# Point mutations in a nanobody against D,D-heptose 1,7-bisphosphate phosphatase

The target is bacterial D,D-heptose 1,7-bisphosphate phosphatase.

Target sequence: MVIRRCVFLDRDGVINVKADEGEYIHNWDEFQWIPNTIDWIRLFNALDFLVIVVTNQRGVARGKMTQANVDAIHEQMVRELAKKDAIINDVFVCPHEIGTCHCRKPQPGMIHAARDKWNIDVERSLMIGDSESDRQLASNCEMRFIQVRDGRICGKTLQHVIARLGDDCADG

Starting nanobody, numbered sequentially along the chain: QLQLVESGGGLVQAGGSLRLSCTASGSYVAIGWFRQGPGKEREFVAYIFVAVDFLYYADSVKGRFTISRDNAKNTLYLQMNSLKSEDTAVYYCAASQGYKLNPDVWGKGTRVTVSS

Predicted structure:
Amino acid sequence: MVIRRCVFLDRDGVINVKADEGEYIHNWDEFQWIPNTIDWIRLFNALDFLVIVVTNQRGVARGKMTQANVDAIHEQMVRELAKKDAIINDVFVCPHEIGTCHCRKPQPGMIHAARDKWNIDVERSLMIGDSESDRQLASNCEMRFIQVRDGRICGKTLQHVIARLGDDCADG
Amino acid sequence: QLQLVESGGGLVQAGGSLRLSCTASGSYVAIGWFRQGPGKEREFVAYIFVAVDFLYYADSVKGRFTISRDNAKNTLYLQMNSLKSEDTAVYYCAASQGYKLNPDVWGKGTRVTVSS
Repeated sequence: MVIRRCVFLDRDGVINVKADEGEYIHNWDEFQWIPNTIDWIRLFNALDFLVIVVTNQRGVARGKMTQANVDAIHEQMVRELAKKDAIINDVFVCPHEIGTCHCRKPQPGMIHAARDKWNIDVERSLMIGDSESDRQLASNCEMRFIQVRDGRICGKTLQHVIARLGDDCADG
Repeated sequence: QLQLVESGGGLVQAGGSLRLSCTASGSYVAIGWFRQGPGKEREFVAYIFVAVDFLYYADSVKGRFTISRDNAKNTLYLQMNSLKSEDTAVYYCAASQGYKLNPDVWGKGTRVTVSS
């Protein structure tokens, strides 16, 4: 079994524009792309990283949408990205209420599930997100983190982080 | 279509510096350098993925070589510092029309010889 490197991506605020505070993306018509992320996914594919989405979708537990609604969004998202030569290898979703599971970010359950499914070397992997829960998730997993700001990632930051994956010095 | 013309090769002493140039006659997604030393297979040196401004270097040249572009001249540069005898090679400019590490287009190469 081949050991793989992975880029873990948040969905909201990284791949799609976030809904307003307290709101959710309920269906595909509400999904709006963050354009820069598509080219980043293509880059990660070219560098032989797995690209895996890890997302909290508390709206399911709150009755704002169904698991089927979330699945349909993700199926369409993956399909549309593939048409643009941007491949997502897997999607992990936490649909649970706060405090009722171990998979809701910043808890590591989705990372561990992905690691076990794909044989991922977490130390040579990174998390890309726009929120504190993403940063804390990366820290909890001893994984490098890159912050998305205004839908953008600094190319020099990405270069620096990728060049240092697997180093004993745990700076991000 | 897309053509790549290298220049700047030559003889240099160990510890010295040299700058290679590659002029492109078209557009590309990624561009960079490969090299082939005597009796060796061609190996990756450095690459730029243009749209994301991502620079990627082989471990053997990190910290010593710097890749850069002049967009107005559609010219790629490789600044090579702290040269070693093992850097002796023919250096090829190469480019890809997609997000991939395997180039589609190759230049004819420029020879670099590092004397000890």

All structures and binding effects described here are computed predictions, and none has been measured.

## Round 1: Phe54 to His

Phe54, in the nanobody's CDR2 loop, is mutated to His. Its ring lies against target residues Leu43, Leu47, Leu158, Gln159 and Ile162. The variant ranks far worse than the parent sequence, the best design so far, and is discarded. It has no reliable placement on the target. Histidine is smaller and more polar, which probably makes it a poor partner for these largely aliphatic side chains.

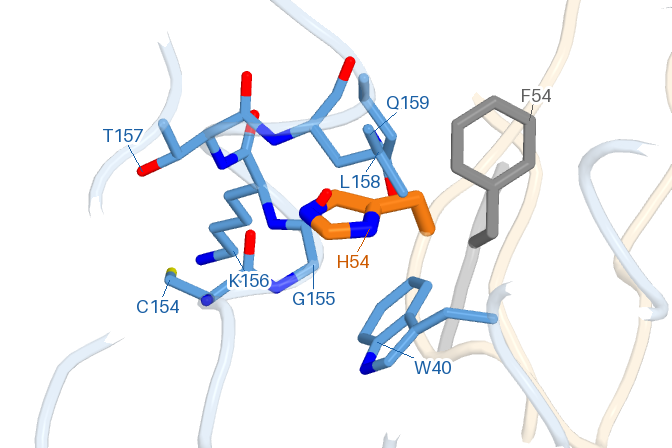
Phe54 to His overlaid on the parent's pose, with the old side chain gray, the new one orange and target residues, including Trp40, Leu158 and Gln159, blue. Only one of the repeated predictions is pictured each time, with dashes for its possible hydrogen bonds; only those that persist from model to model count as bonds in the text.

## Round 2: Val52 to Trp

In the same loop, Val52 contacts the target's Asp39 and Trp40 and is changed to Trp. The modelled interaction gets much weaker, so valine stays. No dependable binding geometry emerges, possibly because the bulky indole cannot fit a space that suits valine.

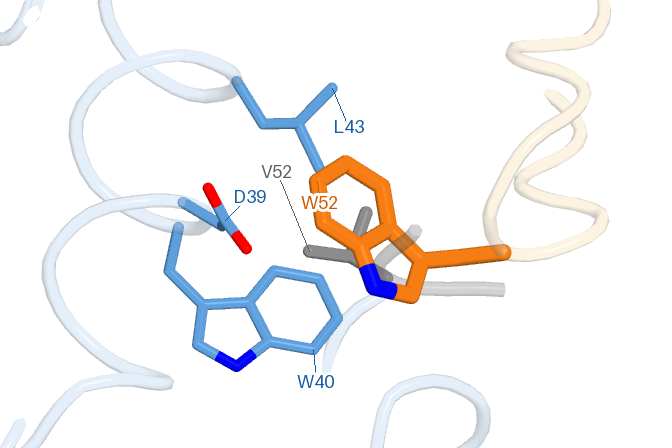
Val52 to Trp beside target residues Asp39, Trp40 and Leu43.

## Round 3: Phe54 to Val

Valine replaces the nanobody's Phe54, which rests on the target's leucine-rich patch. This design scores far below the parent sequence and is dropped. Its position on the target is uncertain. Hydrophobicity alone appears insufficient, since a short, branched side chain probably cannot reach across from target Leu43 to Ile162.

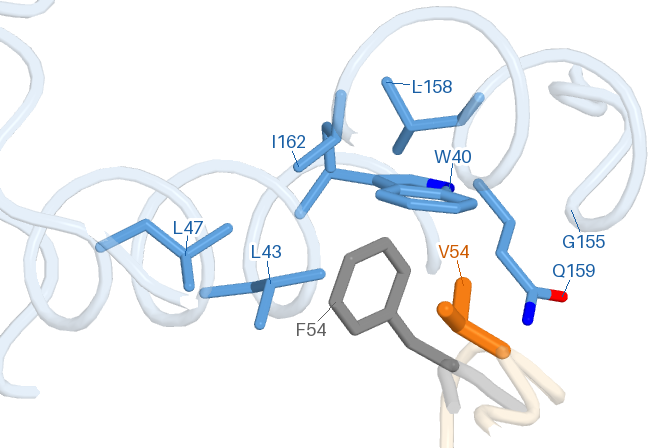
Phe54 to Val with target residues including Leu43, Leu47, Leu158 and Ile162.

## Round 4: Tyr99 to Trp

Tyr99 in CDR3, which hydrogen-bonds to target Asp39 and leans on Arg42 and Leu43, becomes Trp. The mutation is predicted to boost binding, and the variant becomes the parent sequence. Trp99 lies against the same residues but without the hydrogen bond. Its broader ring may cover this helical surface well enough to outweigh that loss.

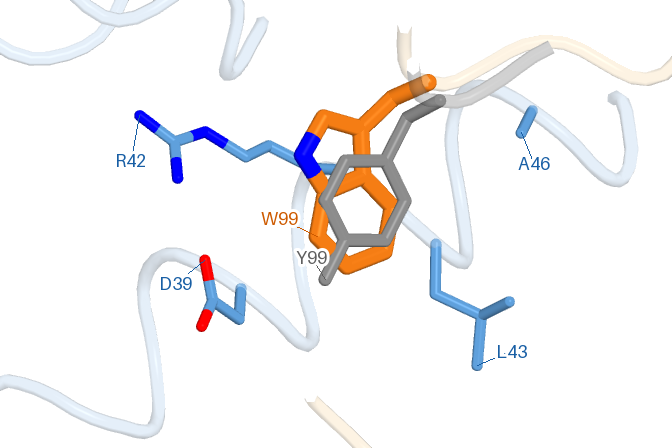
Tyr99 to Trp next to target residues Asp39, Arg42, Leu43 and Ala46.

## Round 5: Leu55 to Pro

Leu55, at the end of CDR2, is mutated to Pro. The leucine touches target Gln159 and also hydrogen-bonds to it through the backbone. The result ranks far worse, and Leu55 is retained. Pro55 still touches Gln159, but the hydrogen bond is gone. Proline lacks an amide hydrogen and restricts backbone geometry, either of which could explain the loss.

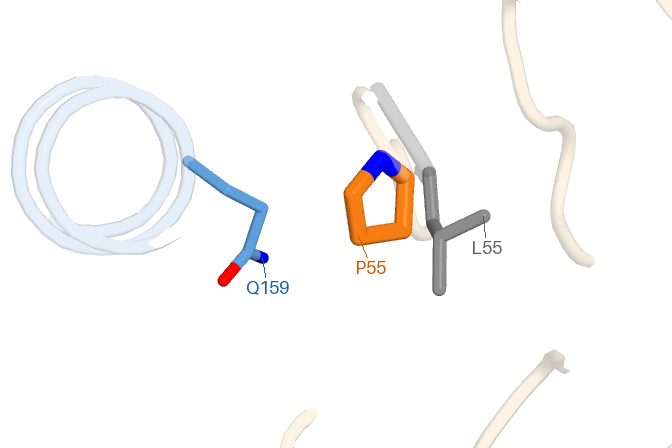
Leu55 to Pro with target residue Gln159.

## Round 6: Asn102 to Thr

Threonine takes the place of Asn102, a CDR3 residue with no persistent target contact. The ranking is essentially unchanged, and the parent sequence keeps Asn. Thr102 makes no lasting contact either, so exchanging these small polar residues probably leaves the interface undisturbed.

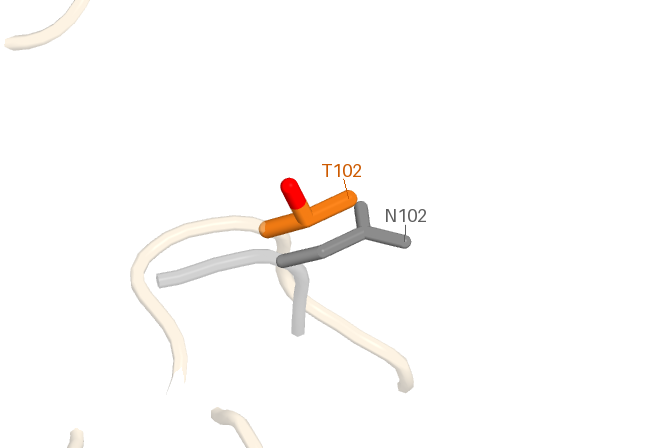
Asn102 to Thr, with no target residue near enough to show.

## Round 7: Phe49 to Arg

Phe49, near the start of CDR2, sits against target Leu43 and Ala46 and is changed to Arg. Predicted binding diminishes sharply, and the mutation is rejected. The variant finds no well-defined pose. A likely cause is that a charged group now faces a nonpolar surface, which offers nothing to replace the water around it.

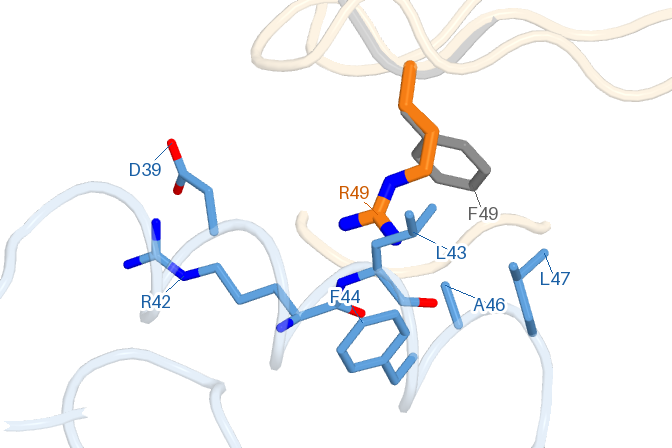
Phe49 to Arg overlaid on the parent's pose, near target residues including Arg42, Leu43, Ala46 and Leu47.

## Round 8: Phe54 to Thr

The nanobody's Phe54, whose partners include target Leu47, Leu158 and Ile162, is mutated to Thr. The variant scores far below the parent sequence, which stands. No trustworthy complex is predicted. Threonine is both short and polar, and together with His and Val it suggests that this site needs a large nonpolar side chain.

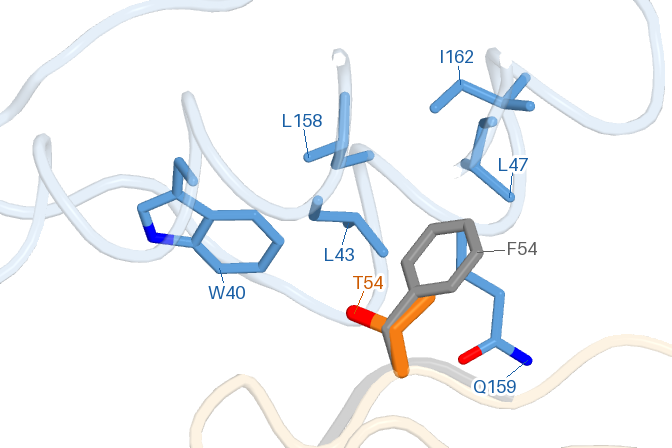
Phe54 to Thr overlaid on the parent's pose, among target residues including Leu43, Leu47, Leu158 and Ile162.

## Round 9: Trp99 to Arg

Arginine replaces CDR3's Trp99, which covers target Asp39, Arg42 and Leu43. The modelled interaction gets far weaker, so tryptophan remains. The nanobody shifts, and Arg99 instead meets target Asp85 in a salt bridge. Nanobody Ala51 settles against Asp39, while Leu55 loses its packing with Gln159. The new charge pair apparently cannot make up for losing an aromatic ring on the original surface.

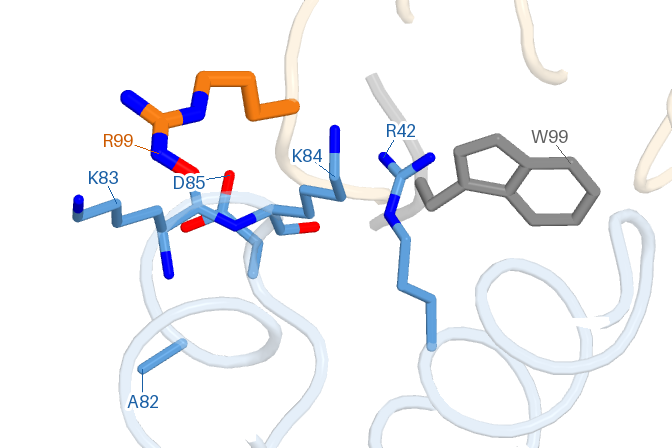
Trp99 to Arg, with the parent overlaid on the variant's pose, near target residues including Arg42, Lys84 and Asp85.

## Round 10: Asp53 to Gly

Asp53 in CDR2 only grazes target Gln159 and is mutated to Gly. This design ranks worse and is not carried forward. Gly53 has the same marginal contact, so the contacts do not explain the result. Glycine may loosen the loop that presents Val52 and Phe54.

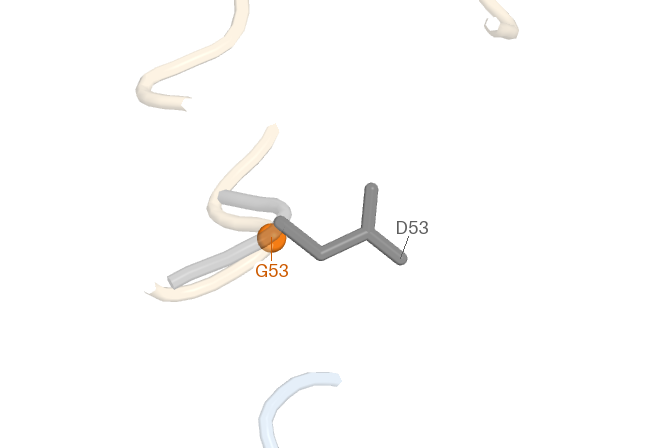
Asp53 to Gly, with no target residue within drawing distance.

## Round 11: Ala51 to Pro

Ala51, a CDR2 residue in faint contact with target Asp39, becomes Pro. The variant scores above the parent sequence and replaces it, carrying Pro51 forward with Trp99. Contact with Asp39 stays faint. The gain may come from proline stiffening the loop in a shape that suits the target.

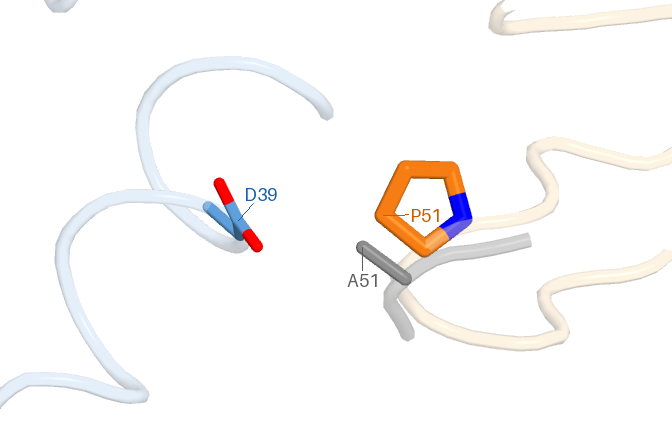
Ala51 to Pro near target residue Asp39.

## Round 12: Phe49 to Asp

Aspartate is substituted for the nanobody's Phe49, which in the current parent sequence touches target Leu47 as well as Leu43 and Ala46. The mutation is predicted to diminish binding greatly and is discarded. As with Arg, the nanobody cannot be placed reliably, suggesting that this nonpolar patch accepts neither charge.

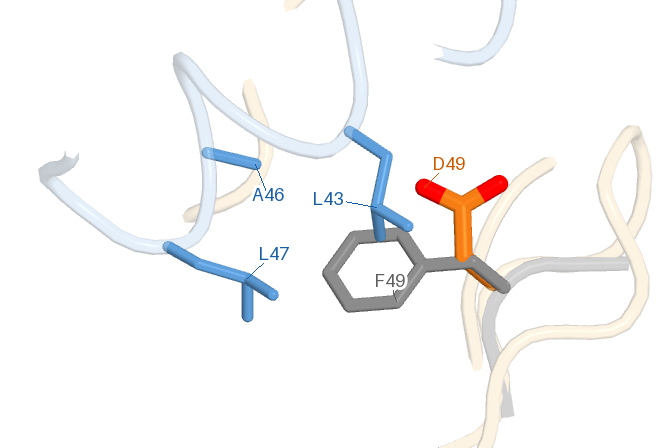
Phe49 to Asp overlaid on the parent's pose, with target residues Leu43, Ala46 and Leu47.

## Round 13: Tyr56 to Asp

Tyr56, just past the CDR2 loop, rests on target Leu47 and is changed to Asp. The variant ranks far worse, leaving the parent sequence in place. It docks differently, with Asp56 forming a salt bridge to target Arg152. A carboxylate is probably unfavorable beside Leu47, and the alternative arrangement does not appear to compensate.

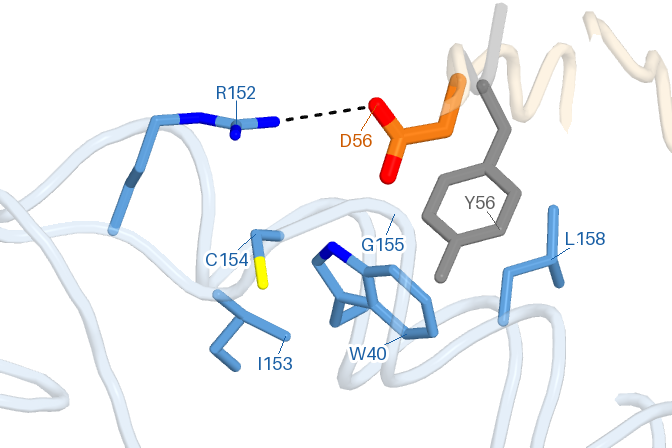
Tyr56 to Asp, with the parent overlaid on the variant's pose, near target residues including Trp40, Arg152 and Leu158.

## Round 14: Tyr56 to Ile

The same nanobody tyrosine, in contact with target Leu47, is mutated to Ile. The design scores about level with the parent sequence and is not adopted. Ile56 only brushes Leu47, and the parent's hydrogen bond from nanobody Lys62 to the backbone of target Ala163 disappears. Neither that bond nor close packing at position 56 seems indispensable.

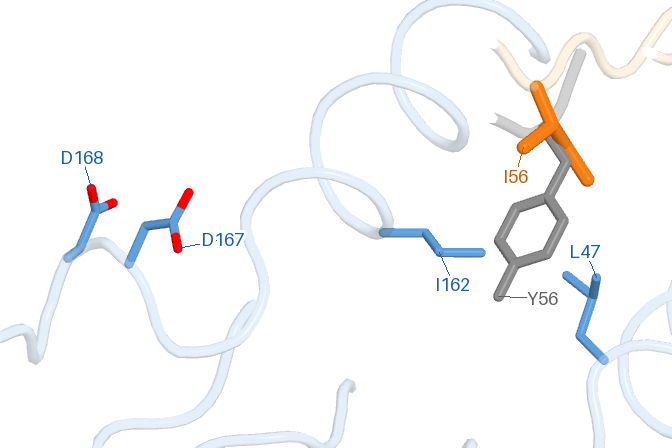
Tyr56 to Ile with target residues Leu47, Ile162, Asp167 and Asp168.

## Round 15: Phe49 to Tyr

Mutating Phe49 to Tyr adds a hydroxyl to the nanobody ring that lies on target Leu43, Ala46 and Leu47. The modelled interaction becomes much weaker, and Phe49 is kept. No convincing pose results. The hydroxyl may be crowded or buried without a partner, which would fit the poor showing of polar Arg and Asp here.

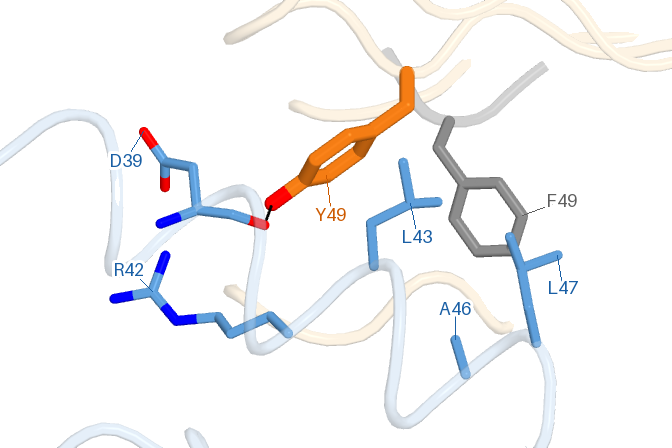
Phe49 to Tyr among target residues Asp39, Arg42, Leu43, Ala46 and Leu47.

## Round 16: Tyr56 to Phe

Changing Tyr56 to Phe removes the hydroxyl from the nanobody ring that meets target Leu47. The variant scores below the parent sequence, so tyrosine stays. Phe56 has no consistent target contact, and the bond between nanobody Lys62 and target Ala163 is lost. Ile also lacks the hydroxyl and loses that bond without a clear penalty, so neither loss alone explains the result. Keeping at least some nonpolar contact with Leu47 may matter.

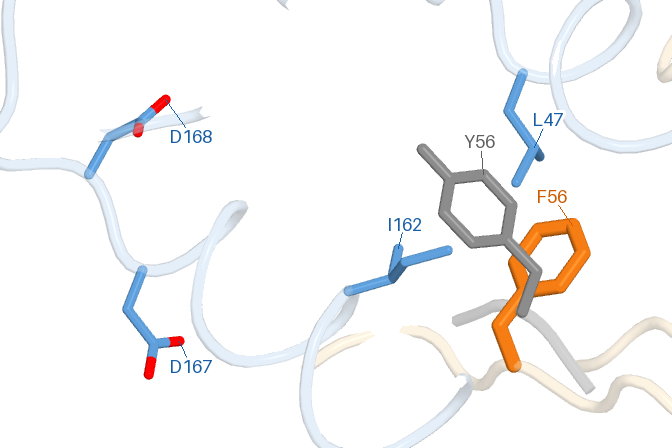
Tyr56 to Phe with target residues Leu47, Ile162, Asp167 and Asp168.

## Round 17: Gln97 to Leu

Gln97 in CDR3 has no sustained contact with the target and is mutated to Leu. The design ranks better and becomes the parent sequence. Leu97 does not engage the target steadily either, leaving the gain unexplained by contacts. An indirect effect on the loop that carries Trp99 is possible.

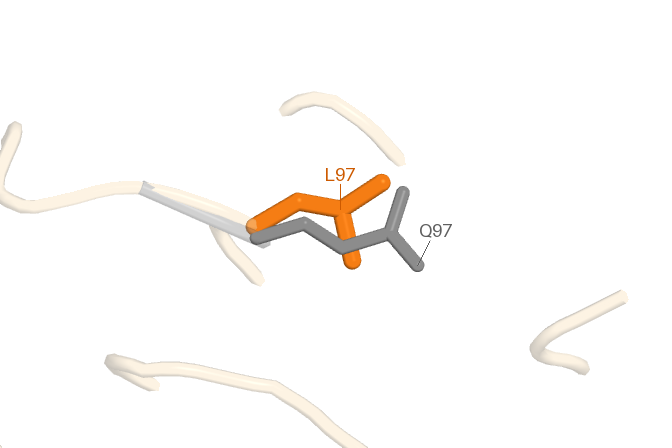
Gln97 to Leu, with no target residue close enough to appear.

## The resulting design and the target's preferences

The best design overall combines Ala51 to Pro, Gln97 to Leu and Tyr99 to Trp. It ranks far better than the starting nanobody, and its interface is predicted with confidence.

Final sequence: QLQLVESGGGLVQAGGSLRLSCTASGSYVAIGWFRQGPGKEREFVAYIFVPVDFLYYADSVKGRFTISRDNAKNTLYLQMNSLKSEDTAVYYCAASLGWKLNPDVWGKGTRVTVSS

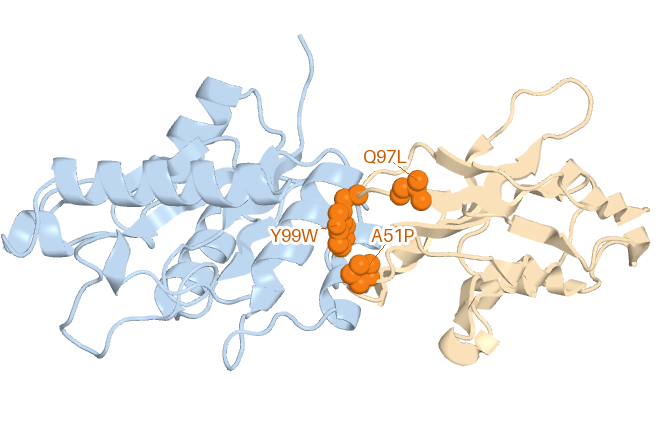
The whole final complex, with the target pale blue, the nanobody pale orange and side chains that differ from the start as orange spheres.

The predictions favor a binder that covers the target's hydrophobic helical surface around Leu43, Leu47, Leu158 and Ile162. On the nanobody, that means Phe at both 49 and 54, a compact residue such as Val at 52, and a broad aromatic ring at 99, where Trp outranks Tyr. Position 55 is best left able to form its backbone hydrogen bond to target Gln159, while position 56 accepts Tyr or Ile beside target Leu47. Nanobody Pro51, Asp53 and Leu97 are favored despite little or no contact, perhaps through loop shape.

The predictions disfavor charge or even an added hydroxyl at 49, smaller or more polar residues at 54, Trp at 52, Gly at 53, Pro at 55 and Phe at 56. They also disfavor exchanging the rings at 56 and 99 for the charged residues tried, which gain salt bridges only in displaced poses with far weaker predicted binding.